Designing a nanobody against the copper-binding protein CopC

The target, the copper homeostasis periplasmic binding protein CopC from Alphaproteobacteria: MRRVFVSAAAALLVVAGAANAHPKLVSATPATNATVAKPARVTLRFSEKLMPKFSGADLMMTGMNGMKHAPMKVASAATVAPDGRTLVITPKSPLGAGTYSVAWHVVSADTHRITGNHAFAVK

The starting nanobody: QVQLVESGGGLVQAGGSLRLSCAASGRTSSLKLVGWFRQAQGKEREFVATILLKLGLTYYTNSVKGRFTISRDDATNTVYLQMNSLKPEDTAIYYCAAPKKLGGLNPDEAGDYAYWGQGTQVTVSS

Co-folded model of the target and the binder:
């Protein structure tokens, strides 16, 4: 008598829905709350492909000389990189020493919209 | 597969208004974005407006901002283009279109759209 027991494969279906629920920020340069010298750009990589025309960001300076101040907009451009997943924020001029925040919004190809902030410092 | 049919075109005097309709049929549950394009005689097809249906997000070419409004009626699978303050330069055949997928889509690029209606003529007289 042979026992046949190939029946318990149903549990794998539960995971697929969670993987596609919302786009997530996967990595950033500069890293969150990092202090870096002379960054040429900020990059934000997401878990899903983005729709460029519905995605963007503002770069804000939030402090200087060790003191916080009201957010001040810094001239920059935001574009989606050729990989379709990375939002690139390029300052129009080199960033001075201080603290910064990127206020971003993205729309994924699955029509999910999320927003967030990404903080870093320049030395 | 999605079929799109435009209606509501016609002749109107400058300063007037028209409302175009884009009725969708077929596998409309997969329809996520509708764009409007127009083609004037002797010119290339140009982007007018788009709507992302789930989120209601809209995007317009600069020459129509403030005059045209894109909207939807989910109950009838219909997208509208309300065209106000019409100018002779708005004279064109107007097309609605939908893409197969949104990944990598540029909503203002006609080549990224797979499904097209037959078009409706809009003529604005001076």

The site on CopC comprises strand residues Val107, Thr111, His112 and Arg113 and loop residues Lys49, Met51, Lys53, Phe54, Ala109 and Asp110. The nanobody, numbered sequentially, meets it with its CDR2 and CDR3 loops. All structures and binding effects here are computed, and none is measured. Each step mutates the reference, meaning the best design so far, and is compared with it.

Problem 1. What does the charge reversal E109K do in CDR3?

Solution. It is predicted to be tolerated, and the reference stays. Neither glutamate nor lysine makes lasting contact with CopC, which probably explains why the charge matters little.

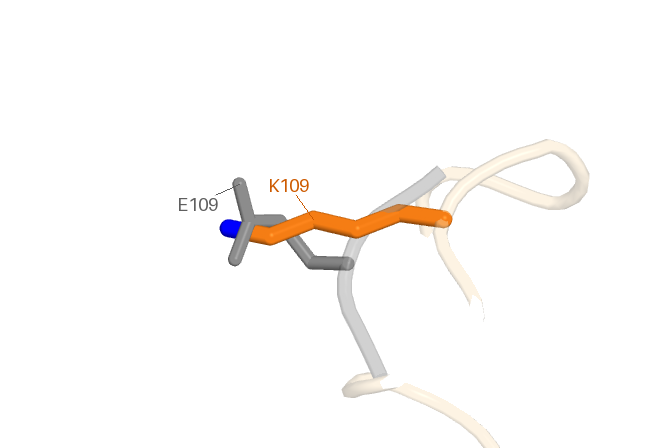
E109K has no target residue near enough to draw; in close-ups, old side chains are gray, new ones orange and target residues blue. Dashes in these pictures mark polar contacts in a single prediction; only those that persist from model to model count as bonds in the text.

Problem 2. How does G104D, also in CDR3, affect binding?

Solution. The modelled interaction is about as strong as before, so the mutation is not kept. Glycine has no stable contact, whereas aspartate forms a salt bridge with the target's Lys49. An exposed ion pair may only repay the cost of displacing water.

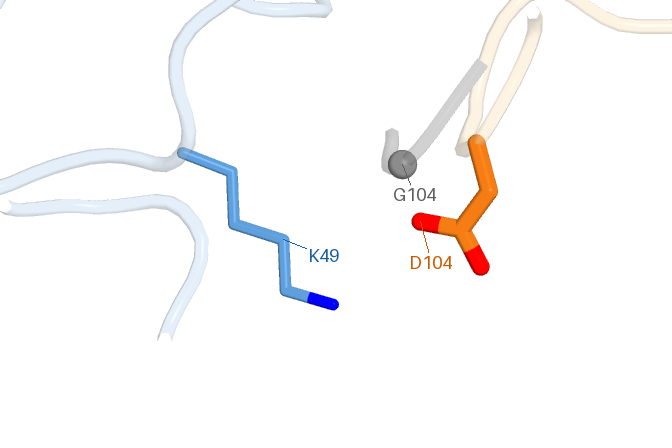
G104D with the target's Lys49.

Problem 3. What follows from L52Y and L55W together in CDR2?

Solution. This design is expected to be a far weaker binder and is dropped. Leu52 rests against the target's Met51 and Thr111, and Leu55 against its Val107. With the aromatic replacements, the nanobody cannot be placed reliably. The rings may be too bulky, though neither can be blamed individually.

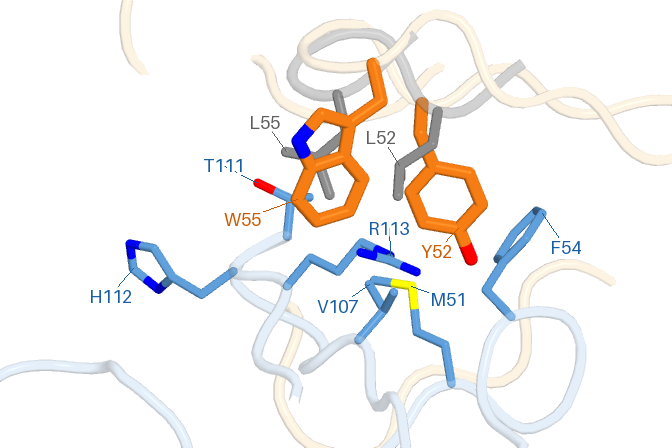
L52Y and L55W with the target's Met51, Phe54, Val107, Thr111, His112 and Arg113.

Problem 4. What about L55I alone?

Solution. The mutant is predicted to bind worse, so leucine stays. Its contact with the target's Val107 gives way to an uncertain binding arrangement. Isoleucine is equally large but branches nearer the backbone, which suggests that shape matters here.

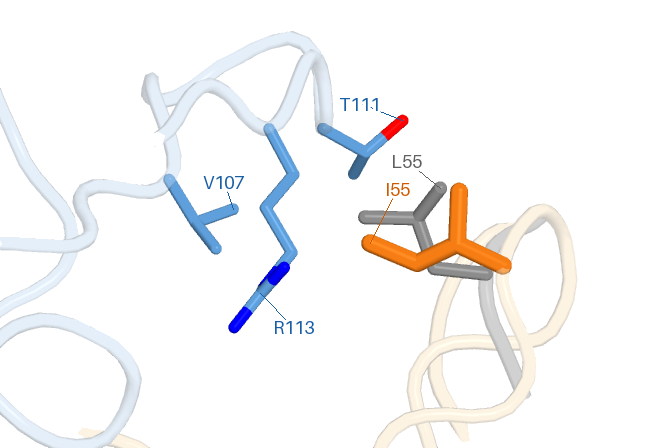
L55I with the target's Val107, Thr111 and Arg113.

Problem 5. What is the effect of L57R in CDR2?

Solution. It is predicted to be damaging and is discarded. Leucine lies against the target's Phe54, while the arginine variant has no dependable placement. A long, charged side chain may fit this nonpolar spot poorly, especially with the target's Arg113 nearby.

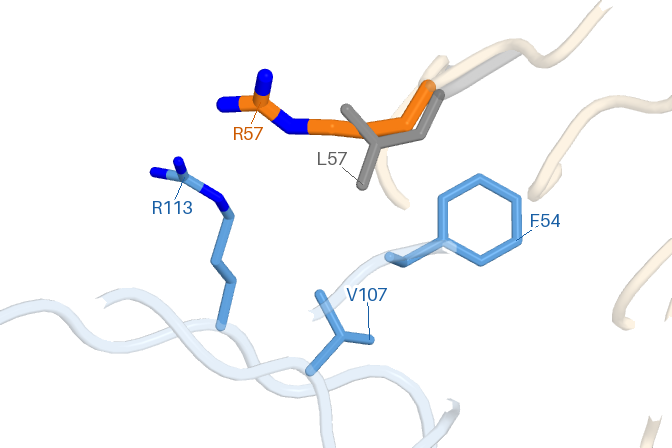
L57R with the target's Phe54, Val107 and Arg113.

Problem 6. How does the nanobody respond to L102Y in CDR3?

Solution. Predicted binding is essentially unchanged, and the reference stands. Leucine contacts the target's Met51 and Ala109, whereas tyrosine only grazes Ala109. The binder's Leu105 now meets Met51, perhaps making up the loss.

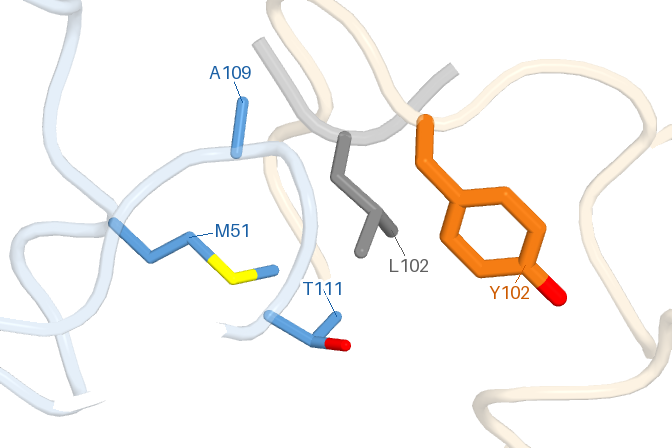
L102Y with the target's Met51, Ala109 and Thr111.

Problem 7. Does L31I in CDR1 make a difference?

Solution. It is predicted to be neutral and is not adopted. Neither side chain engages CopC steadily, so the altered branching presumably has little to act on.

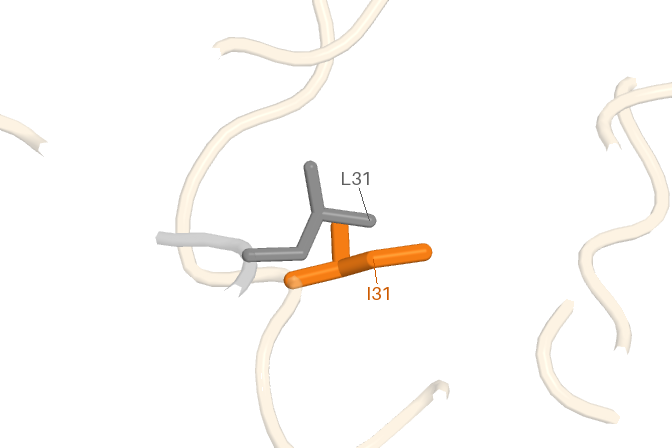
L31I, with no target residue near enough to draw.

Problem 8. What happens with Y59D in CDR2?

Solution. The design is expected to bind about equally well, leaving the reference in place. Tyrosine lies against the target's Lys53 and Phe54. Aspartate loses Phe54 but still touches Lys53 and forms a salt bridge with it, apparently an even trade.

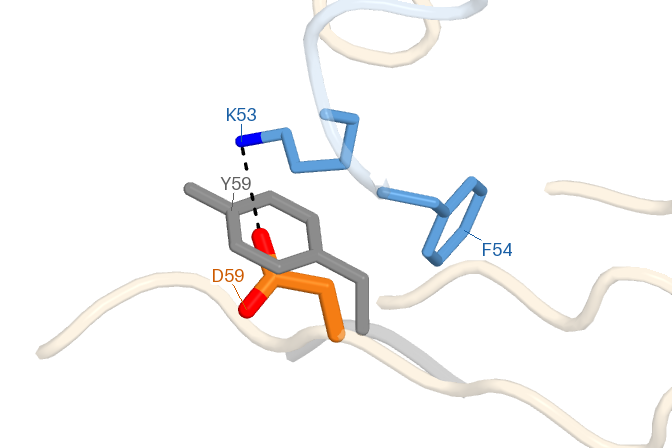
Y59D with the target's Lys53 and Phe54.

Problem 9. How does P107V in CDR3 fare?

Solution. The modelled interaction gets stronger, and this design becomes the reference. Proline and valine both sit against the target's Lys53, so the contacts alone do not explain the gain. Valine may fit the nonpolar stem of the lysine better, or ease the loop's backbone.

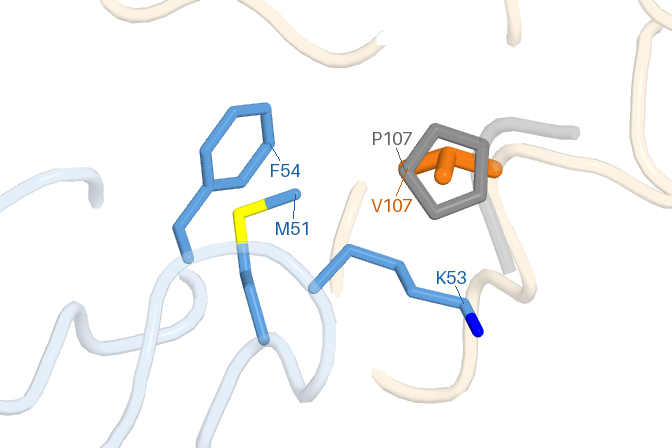
P107V with the target's Met51, Lys53 and Phe54.

Problem 10. What does Y59G do to the new reference?

Solution. It is predicted to be tolerated, without a gain, so tyrosine stays. Glycine gives up the target's Phe54 and only brushes Lys53. However, the binder's Leu33 and Thr50 now reach Phe54, and its Phe47 reaches Lys53. These neighbors seem able to substitute for the ring.

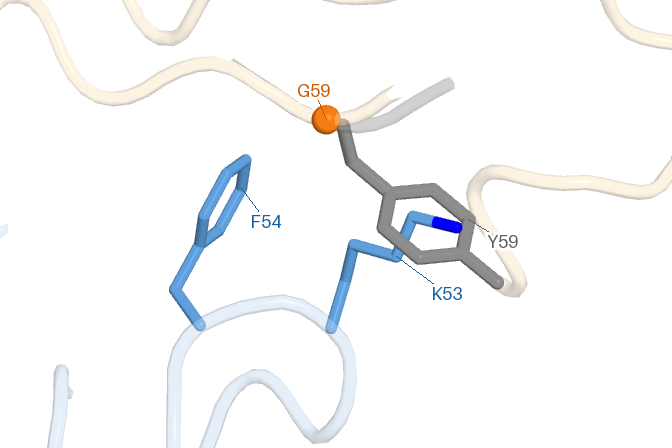
Y59G with the target's Lys53 and Phe54.

Problem 11. What comes of combining L55Q in CDR2 with G103Y in CDR3?

Solution. The pair is predicted to be severely damaging and is rejected. In the reference, Leu55 lightly touches the target's Val107, Thr111 and Arg113, and Gly103 skims Ala109. The mutant yields no trustworthy complex. Losing leucine's shape could contribute, as step 4 suggests, but so could the bulk of tyrosine.

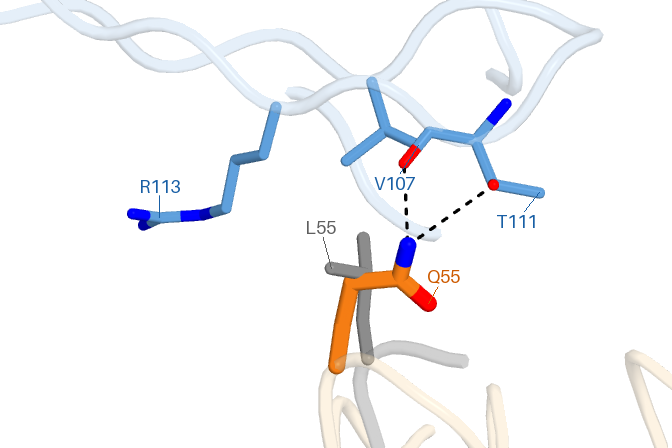
L55Q with the target's Val107, Thr111 and Arg113.

Problem 12. How does L57I compare with the reference?

Solution. It is expected to be a weaker binder, so leucine is retained. Both side chains contact the target's Phe54, leaving no obvious cause. Since arginine also does worse, the position probably favors leucine's particular shape, beyond its nonpolar character.

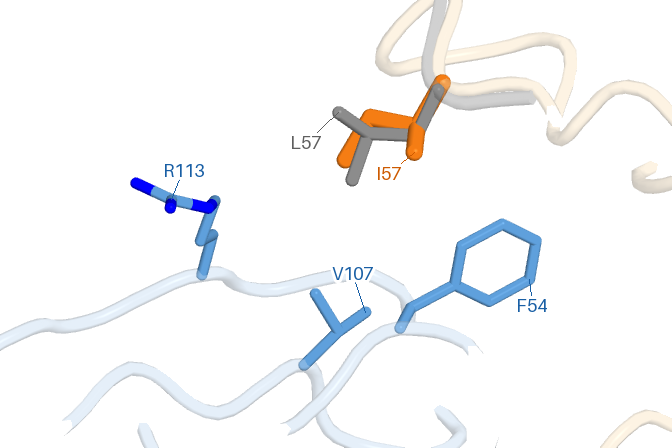
L57I with the target's Phe54, Val107 and Arg113.

Problem 13. What do G103I and D108E do together in CDR3?

Solution. The double mutant is predicted to bind better and becomes the reference. Isoleucine settles against the target's Ala109, which glycine hardly reaches. Glutamate loses the salt bridge that aspartate makes with the target's Lys53 and scarcely touches it, while the binder's Tyr59 gains a hydrogen bond to that lysine. Added nonpolar contact is a plausible cause, but neither mutation is tested alone.

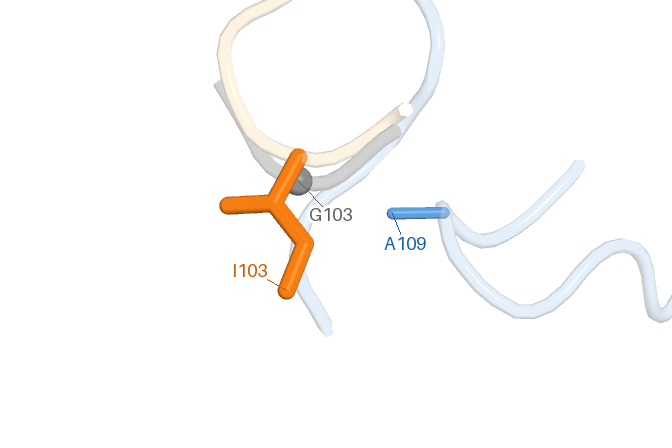
G103I with the target's Ala109.

Problem 14. What does G104D do in this background?

Solution. This time it is predicted to be advantageous and is carried forward. As in step 2, aspartate replaces a glycine without stable contacts and pairs with the target's Lys49. The bridge alone therefore cannot explain the different outcome. The mutations adopted since then may hold the loop in a position where it contributes more.

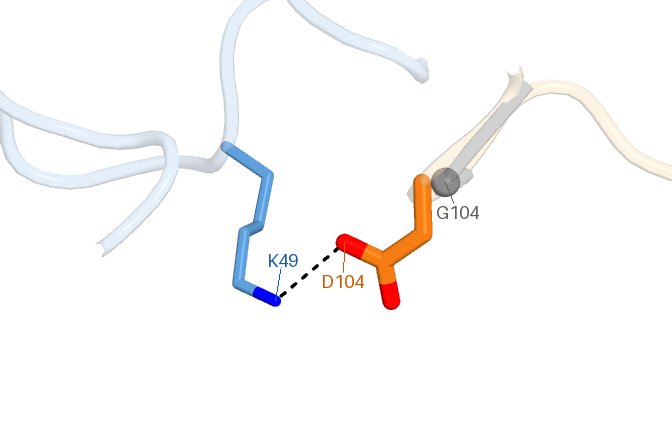
G104D with the target's Lys49.

Problem 15. What is the result of V107A in the binder's CDR3?

Solution. The modelled interaction gets weaker, and valine stays. Alanine barely reaches the target's Lys53, against which valine rests, and the binder's Tyr59 loses the target's Phe54. The binder's Glu108 gains contact and a salt bridge with Lys53, seemingly too little to compensate. Alanine is probably too small here.

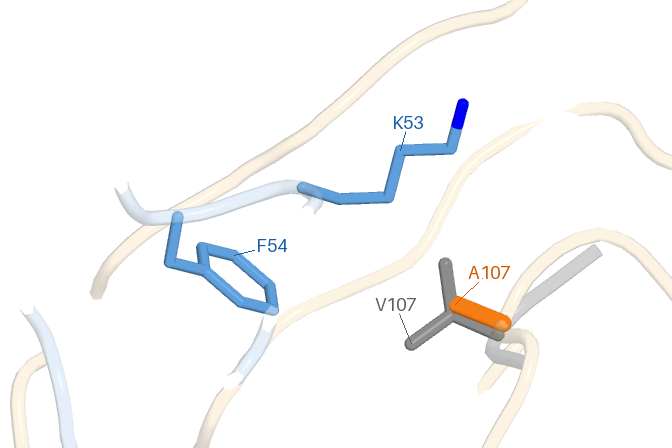
V107A with the target's Lys53 and Phe54.

The best design overall comes from step 14 and carries G103I, G104D, P107V and D108E. It is predicted to bind far better than the starting nanobody, although its modelled interface is only moderately certain.

Its sequence: QVQLVESGGGLVQAGGSLRLSCAASGRTSSLKLVGWFRQAQGKEREFVATILLKLGLTYYTNSVKGRFTISRDDATNTVYLQMNSLKPEDTAIYYCAAPKKLIDLNVEEAGDYAYWGQGTQVTVSS

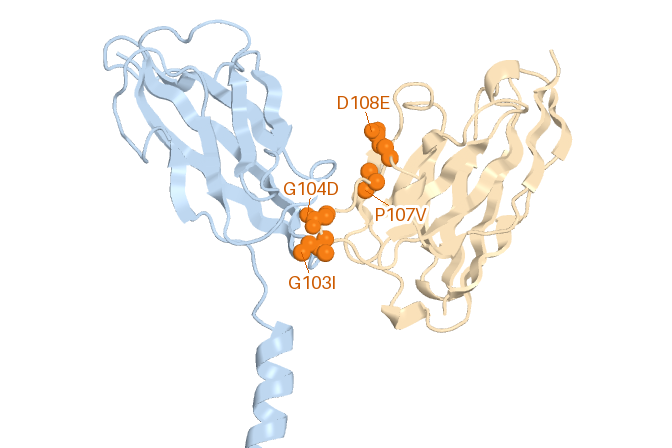
The final complex, with CopC pale blue, the nanobody pale orange and side chains that differ from the start as orange spheres.

Against CopC, the predictions favor a largely nonpolar interface. In CDR2, they favor keeping Leu52 against the target's Met51, Phe54 and Thr111, Leu55 against its Val107, and Leu57 against its Phe54. Tyr59 meets the target's Lys53 and Phe54 but appears replaceable.

In CDR3, they favor valine over proline or alanine at 107, against the target's Lys53. Leu102 covers the target's Met51 and Ala109, though tyrosine is tolerated. Isoleucine at 103, tested only alongside Glu108, lies against the target's Lys49 and Ala109. Aspartate at 104 pairs with Lys49, with a predicted benefit only once the other CDR3 mutations are present.

The predictions argue against isoleucine at binder position 55 or 57, arginine at 57, and the pairs L52Y with L55W and L55Q with G103Y. They also caution against counting on a new salt bridge by itself, or on mutations at positions that do not touch the target.